The target is shikimate kinase from Thermoanaerobacteraceae.

Target sequence: MKNIVLTGFMATGKTTVGKKVATNMSFGFIDTDKMIEKMANMTVSDIFEKYGEDYFRRLEKAAVIKAARLKNFVIATGGGVVLNPSNIVQLRKNGVVICFVARPEIILRNIGKNKDRPLLMVDNPEEKIRQLLKEREPFYRFADYTIDVSDMTIDEVAEEVIKAYIRLKKG

Starting minibinder sequence: MSPEEKVVRELQAWADALATKPEFAGNLDAQEEHLEATLWLAEKYPEREGGKFSPKDFRMHRAIVARVKRLLREVRRARQ

The two are predicted to dock like this:
């Protein structure tokens, strides 16, 4: 069966929802950022610090190619995966790509619960989130389906993902 | 700027990347892969969103699709 691919901005619940969807569907679960960390034997933060973003994006592309070959998986992706059109196409050819979007205040609230986000270690995190969302919004529109998760529970999002997958996997 | 205008501008930026990003310099395989991906996404977008482009945005979209097709033909000929 085609994979279920979750894209979208950070702190929108891709991993938590993705694990719940994988359980409900009896699918495997994988996270491309964790794949990258295993490939490099270091954290994503350390990769950025030591080797820079371009090196990380090359590892990310390699991780996407490997993940896209899986079957019966939920694939959670990093927020920047969509910046390379080849990644989007690879994931869409053998999967249904579902993008999570949320209002900036929801993202900020979720990040506040988990403060290990180097890109947001700035004076005004809300302004930075709004800037990044604006920059990335057009790329997210190339998914197969988009869910605004702002006012939804984890269970409601998981249900919507499964409904969208069942409808769209046929195409 | 509408979401549709932003998408058209991003397709333009992806096409422009061939001349500016070092990963493409002298790498015809990478260029072809990138252009094929850009074209595939460009052609799929109106079908997914219901095709509500303004007449201006529709013309710009058709122009960028044509440009990507030309670039792809050029890369493929260079590979022969």
């Amino acid at each position: 069966m085609k994979n279920i691919v979750l894209t979208g901005f950070m702190a929108t619940g891709k991993t938590t929802v993705g694990k719940k969807v994988a359980t409900n569907m009896s699918f495997g679960f994988i996270d491309t950022d964790k794949m990258i960390e295993k490939m490099a034997n270091m954290t994503v933060s350390d990769i950025f610090e030591k080797y820079g973003e371009d090196y990380f994006r090359r590892l990310e592309k390699a991780a996407v190619i490997k993940a896209a070959r899986l079957k019966n998986f939920v694939i959670a992706t990093g927020g920047g995966v969509v910046l390379n059109p080849s990644n989007i196409v690879q994931l869409r050819k053998n999967g249904v790509v579902i993008c999570f979007v949320a209002r900036p205040e929801i993202i900020l609230r979720n990040i506040g619960k988990n403060k290990d986000r180097p890109l947001l270690m700035v004076d005004n995190p809300e302004e930075k989130i709004r800037q990044l969302l604006k920059e990335r919004e057009p790329f997210y529109r190339f998914a197969d389906y988009t869910i605004d998760v702002s006012d939804m529970t984890i269970d409601e999002v998981a249900e919507e993902v499964i409904k969208a997958y069942i409808r769209l996997k046929k195409g | 700027m509408s979401p549709e205008e932003k998408v058209v501008r991003e397709l333009q930026a992806w096409a422009d990347a061939l001349a500016t990003k070092p990963e493409f310099a002298g790498n015809l395989d990478a260029q072809e892969e990138h252009l094929e991906a850009t074209l595939w996404l460009a052609e799929k977008y109106p079908e997914r969103e219901g095709g509500k482009f303004s007449p201006k945005d529709f013309r710009m979209h058709r122009a960028i699709v044509a440009r990507v097709k030309r670039l792809l033909r050029e890369v493929r000929r260079a590979r022969q």

All structures and changes in binding described here are predicted by computation, not measured.

## Design 1: A37->G

The starting binder serves as the template, the best design so far. Its A37, in helix 2, sits against target P85, S86 and V89. With glycine here, the design scores below the template. G37 only grazes target V89, and the binder docks differently, suggesting that the methyl group helps seat the helix.

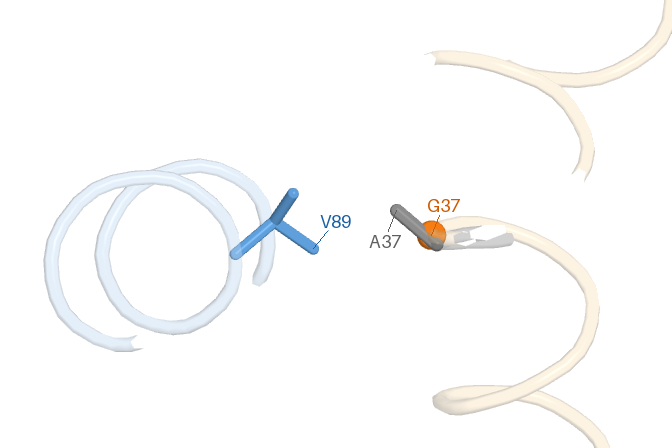
A37->G near target V89, with the old binder overlaid on the new pose (old side chain gray, new residue orange, target blue). Each close-up shows one of several predicted models, with close polar atoms joined by dashes; the text follows the consensus of the predictions, so the two can differ.

## Design 2: K6->F

Binder K6, in helix 1, forms a salt bridge with target E137 and touches P138. The calculation strongly disfavors phenylalanine and finds no reliable binding pose. A bulky, uncharged ring is probably a poor partner for the acidic E137.

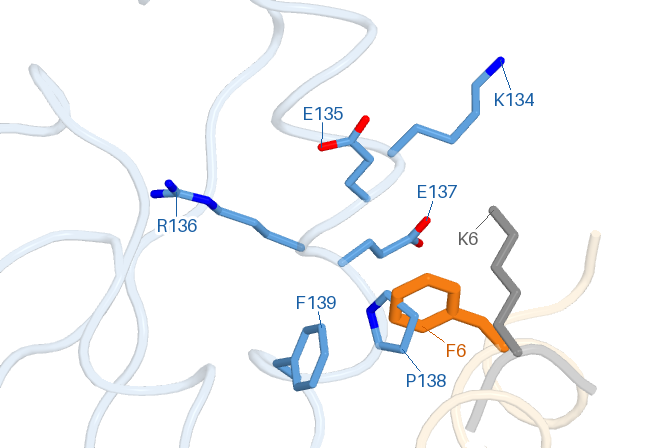
K6->F overlaid on the template's pose, beside target K134 through F139.

## Design 3: W40->I

In helix 2, binder W40 lies across target V89 and R92. Isoleucine is predicted to impair binding. It keeps only the V89 contact, presumably lacking the reach of the indole ring. Binder E23 also comes near the like-charged target D54.

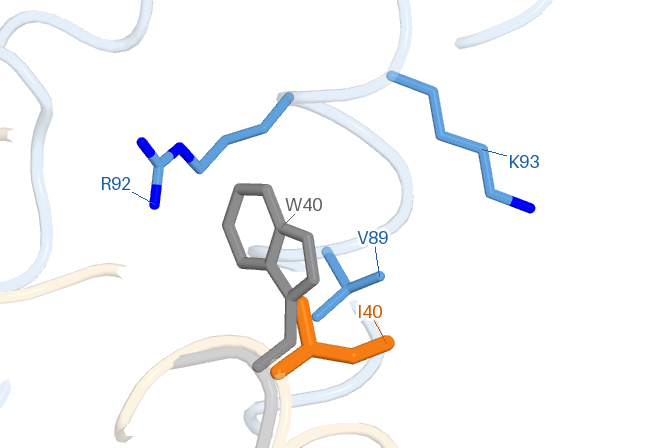
W40->I with target V89, R92 and K93.

## Design 4: R48->M

R48, in a binder loop, lightly brushes target D144 and Y145. The methionine design scores far below the template and cannot be placed with confidence. Such faint original contacts do not explain so large an effect.

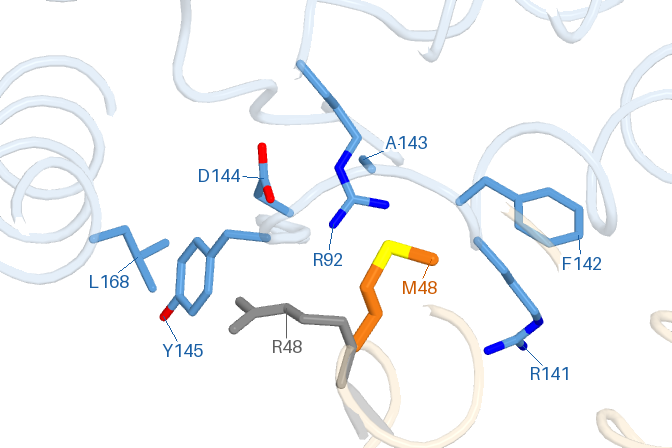
R48->M overlaid on the template's pose, near target R92, R141 through Y145, and L168.

## Design 5: D57->V

Binder D57, in helix 3, makes no lasting contact with the target. Valine is favored by the calculation, and this design becomes the template. V57 has no steady target contact either, although binder W40 now reaches target K93. Any benefit is probably indirect.

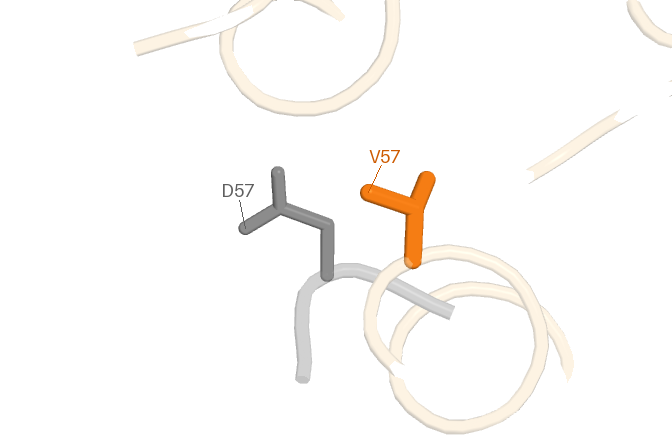
D57->V, with no target residue close enough to show.

## Design 6: W40->Y

Binder W40 now touches target V89, R92 and K93. Tyrosine scores below the template. Only the V89 contact survives, and binder R48 loses the hydrogen bonds it makes in this template to target T146 and the backbone of R141 and A143. Like isoleucine, tyrosine seems too small to span the patch.

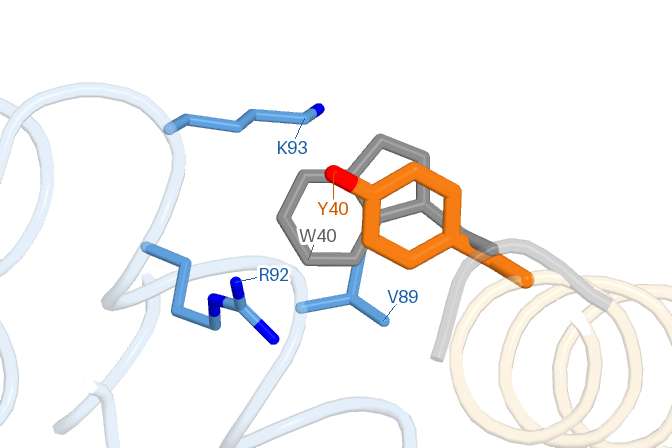
W40->Y with target V89, R92 and K93.

## Design 7: K6->E

In the current template, binder K6 rests against target P138. Glutamate is predicted to impair binding severely, and no dependable pose emerges. Repulsion from target E137 is plausible. Together with the phenylalanine design, this suggests that positive charge matters here even without a persistent salt bridge.

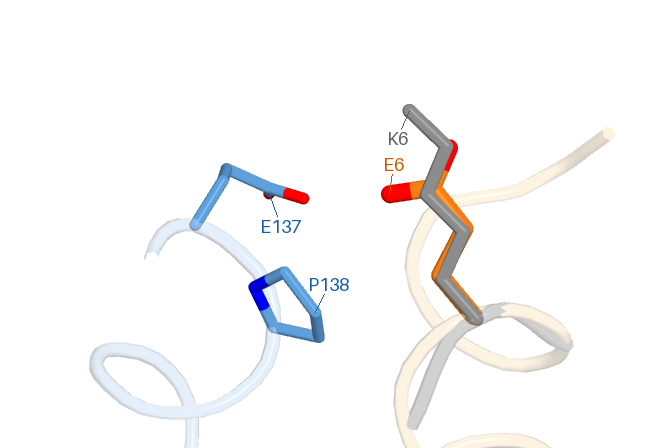
K6->E overlaid on the template's pose, beside target E137 and P138.

## Design 8: K44->G

Binder K44, in helix 2, makes only glancing contact with target R92. The calculation disfavors glycine. That contact disappears, as do those of binder E33 with target S86, binder W40 with target K93, and binder R48 with the target R141 backbone. Glycine may loosen the helix and so disturb its neighbors.

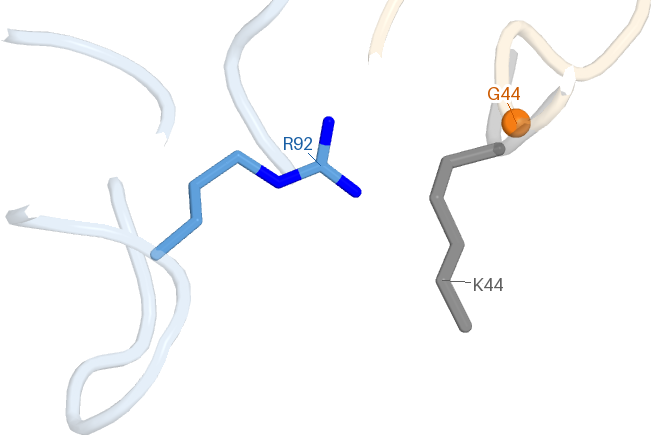
K44->G beside target R92.

## Design 9: E10->V

In helix 1, binder E10 lies against target P138 and F139. With valine, the design scores far above the template and replaces it, carrying D57->V along. V10 keeps both contacts and adds target F142. These proline and phenylalanine rings offer no partner for a carboxylate, so valine probably avoids the cost of stripping water from a charge while adding hydrophobic contact.

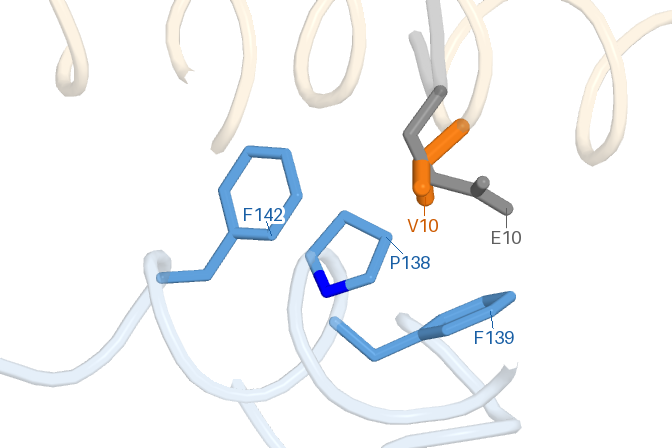
E10->V with target P138, F139 and F142.

## Design 10: W14->F

Binder W14, in helix 1, hydrogen-bonds to the backbone of target L83 and nestles among P85, I88, F139 and F142. Phenylalanine is predicted to impair binding. It retains only P85 and F139, and its smaller ring has no NH to donate, which likely explains the decline. Elsewhere, binder Y45 leaves target R141, while binder R48 meets target D144 and approaches the like-charged R92.

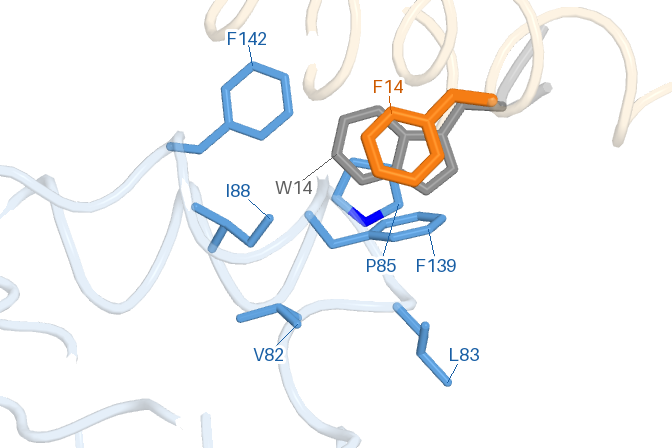
W14->F among target L83, P85, I88, F139 and F142.

## Design 11: R79->K

Binder R79, in helix 3, has no regular partner on the target. Lysine scores about level with the template and is not carried forward. It also stays out of the interface, where an exchange that conserves charge would be expected to matter little.

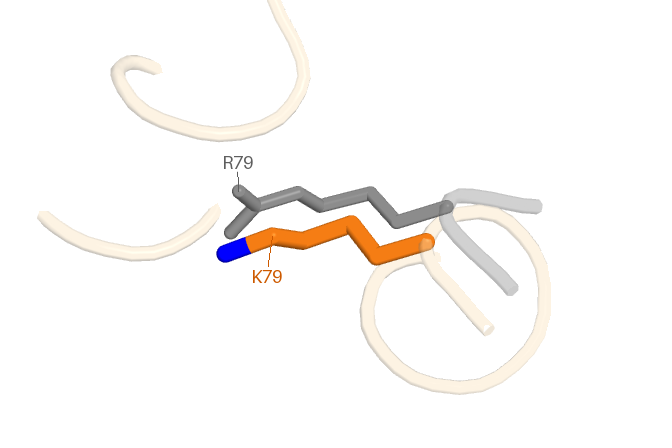
R79->K, with no target residue within drawing range.

## Design 12: P3->Y

Binder P3, near the start of helix 1, touches target R141. Tyrosine is disfavored by the calculation, even though it contacts target E137 and R141 and hydrogen-bonds to the latter. The contacts do not account for this result: added interactions need not improve predicted binding.

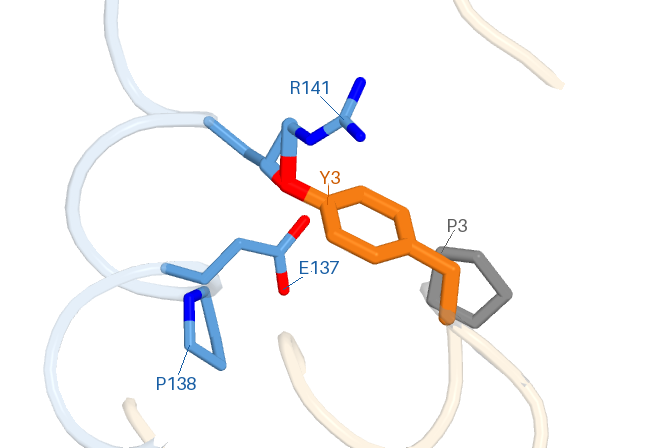
P3->Y with target E137, P138 and R141.

## Design 13: W14->R

Arginine replaces binder W14, which bonds to the target L83 backbone amid P85, I88, F139 and F142. The design scores far below the template. R14 touches target P85 and hydrogen-bonds to S86, and the pose shifts. Binder E33 loses its salt bridge to target K61, and binder H34 and A37 part from target P85. This largely nonpolar site apparently tolerates a charge less well than a smaller aromatic ring.

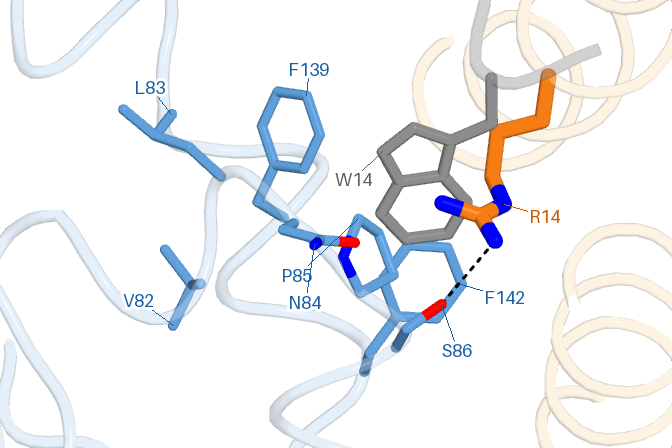
W14->R among target V82 through S86, F139 and F142.

## Design 14: L41->M

Binder L41, in helix 2, fits against target P85, I88, V89 and F142. Methionine is predicted to impair binding greatly. It loses P85 but keeps the other contacts. Hydrophobicity alone seems insufficient, and branched leucine may fill the space better than a flexible, unbranched chain.

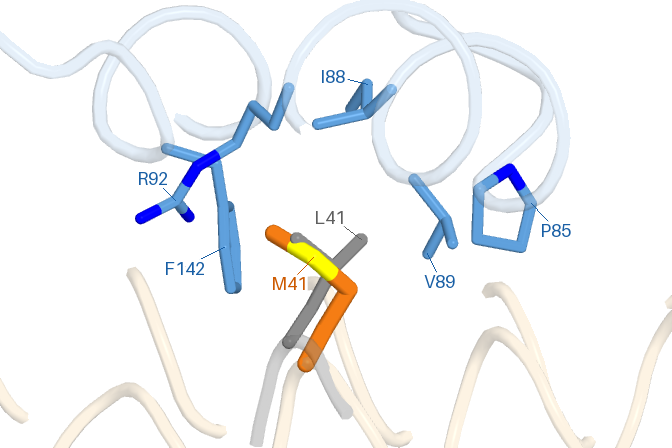
L41->M with target P85, I88, V89, R92 and F142.

## Design 15: Y45->F

Binder Y45, in helix 2, leans on target R141 and F142. Phenylalanine leaves predicted binding essentially unchanged, and the template keeps tyrosine. F45 makes no consistent target contact, so these interactions probably contribute little.

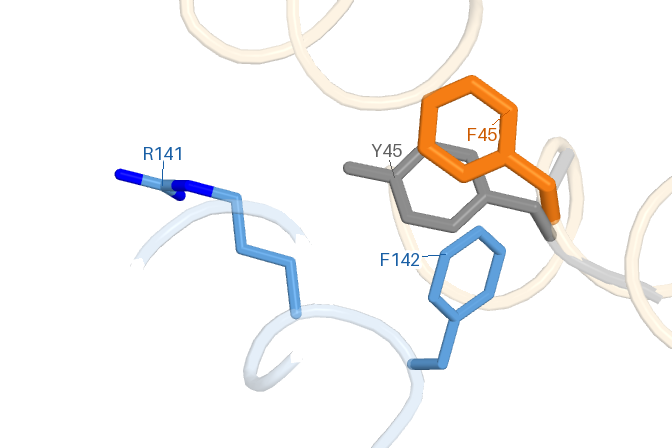
Y45->F beside target R141 and F142.

## Design 16: A37->I

Isoleucine takes the place of binder A37, which faces target P85, S86 and V89. The mutation is strongly disfavored by the calculation, and the binder's placement becomes uncertain. The space appears to suit alanine, with glycine underfilling it and isoleucine crowding it.

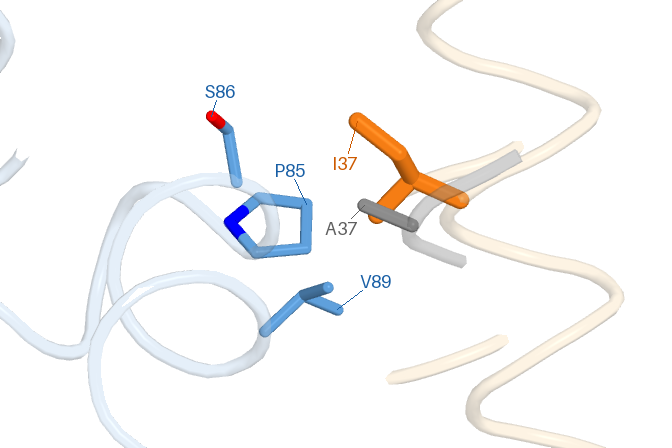
A37->I with target P85, S86 and V89.

## Design 17: R48->K

In the template, binder R48 hydrogen-bonds to the backbone of target R141 and A143. Lysine scores about the same, and the template stands. K48 holds no steady target contact, while binder E33 regains target S86. Since methionine was strongly disfavored in an earlier template, positive charge may matter more here than the particular hydrogen bonds.

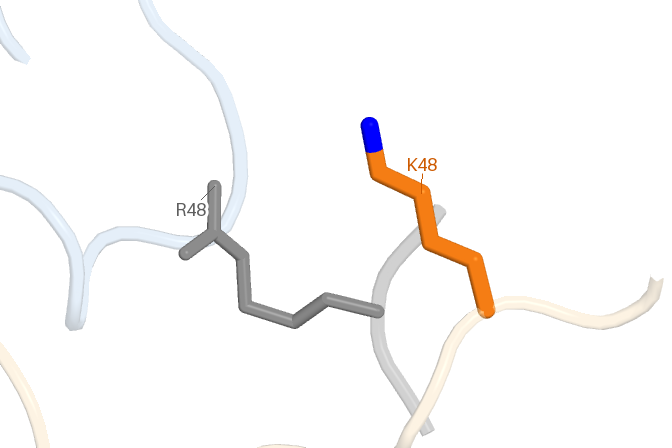
R48->K, with the old binder overlaid on the new pose and no target residue near enough to show.

## What the predictions favor

The best design carries E10->V/D57->V, scores far above the starting binder and has a confidently predicted interface.

Final sequence: MSPEEKVVRVLQAWADALATKPEFAGNLDAQEEHLEATLWLAEKYPEREGGKFSPKVFRMHRAIVARVKRLLREVRRARQ

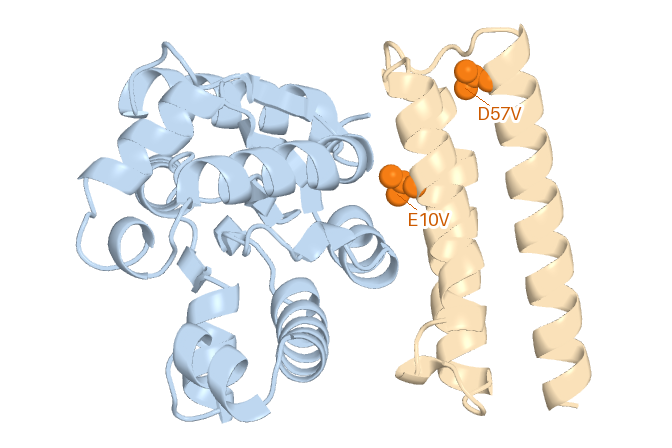
The final complex, with the target pale blue, the binder pale orange and the side chains from E10->V/D57->V as orange spheres.

The predictions favor a binder whose first two helices cover the nonpolar target surface formed by P85, I88, V89, P138, F139 and F142. On binder helix 1, they prefer a small hydrophobic residue such as valine at position 10, and tryptophan at 14, where it combines a broad ring with a hydrogen bond to the target backbone. On helix 2, they prefer compact alanine at 37, large tryptophan at 40 and branched leucine at 41. Around this core, they favor positive charge at binder positions 6 and 48, and away from it, valine over aspartate at 57. Positions 45 and 79 tolerate the conservative mutations tried.

The calculations argue against charge at binder positions 10 and 14, loss of positive charge at 6 or 48, glycine at 37 or 44, smaller side chains at 14 or 40, added bulk at 3 or 37, and methionine at 41.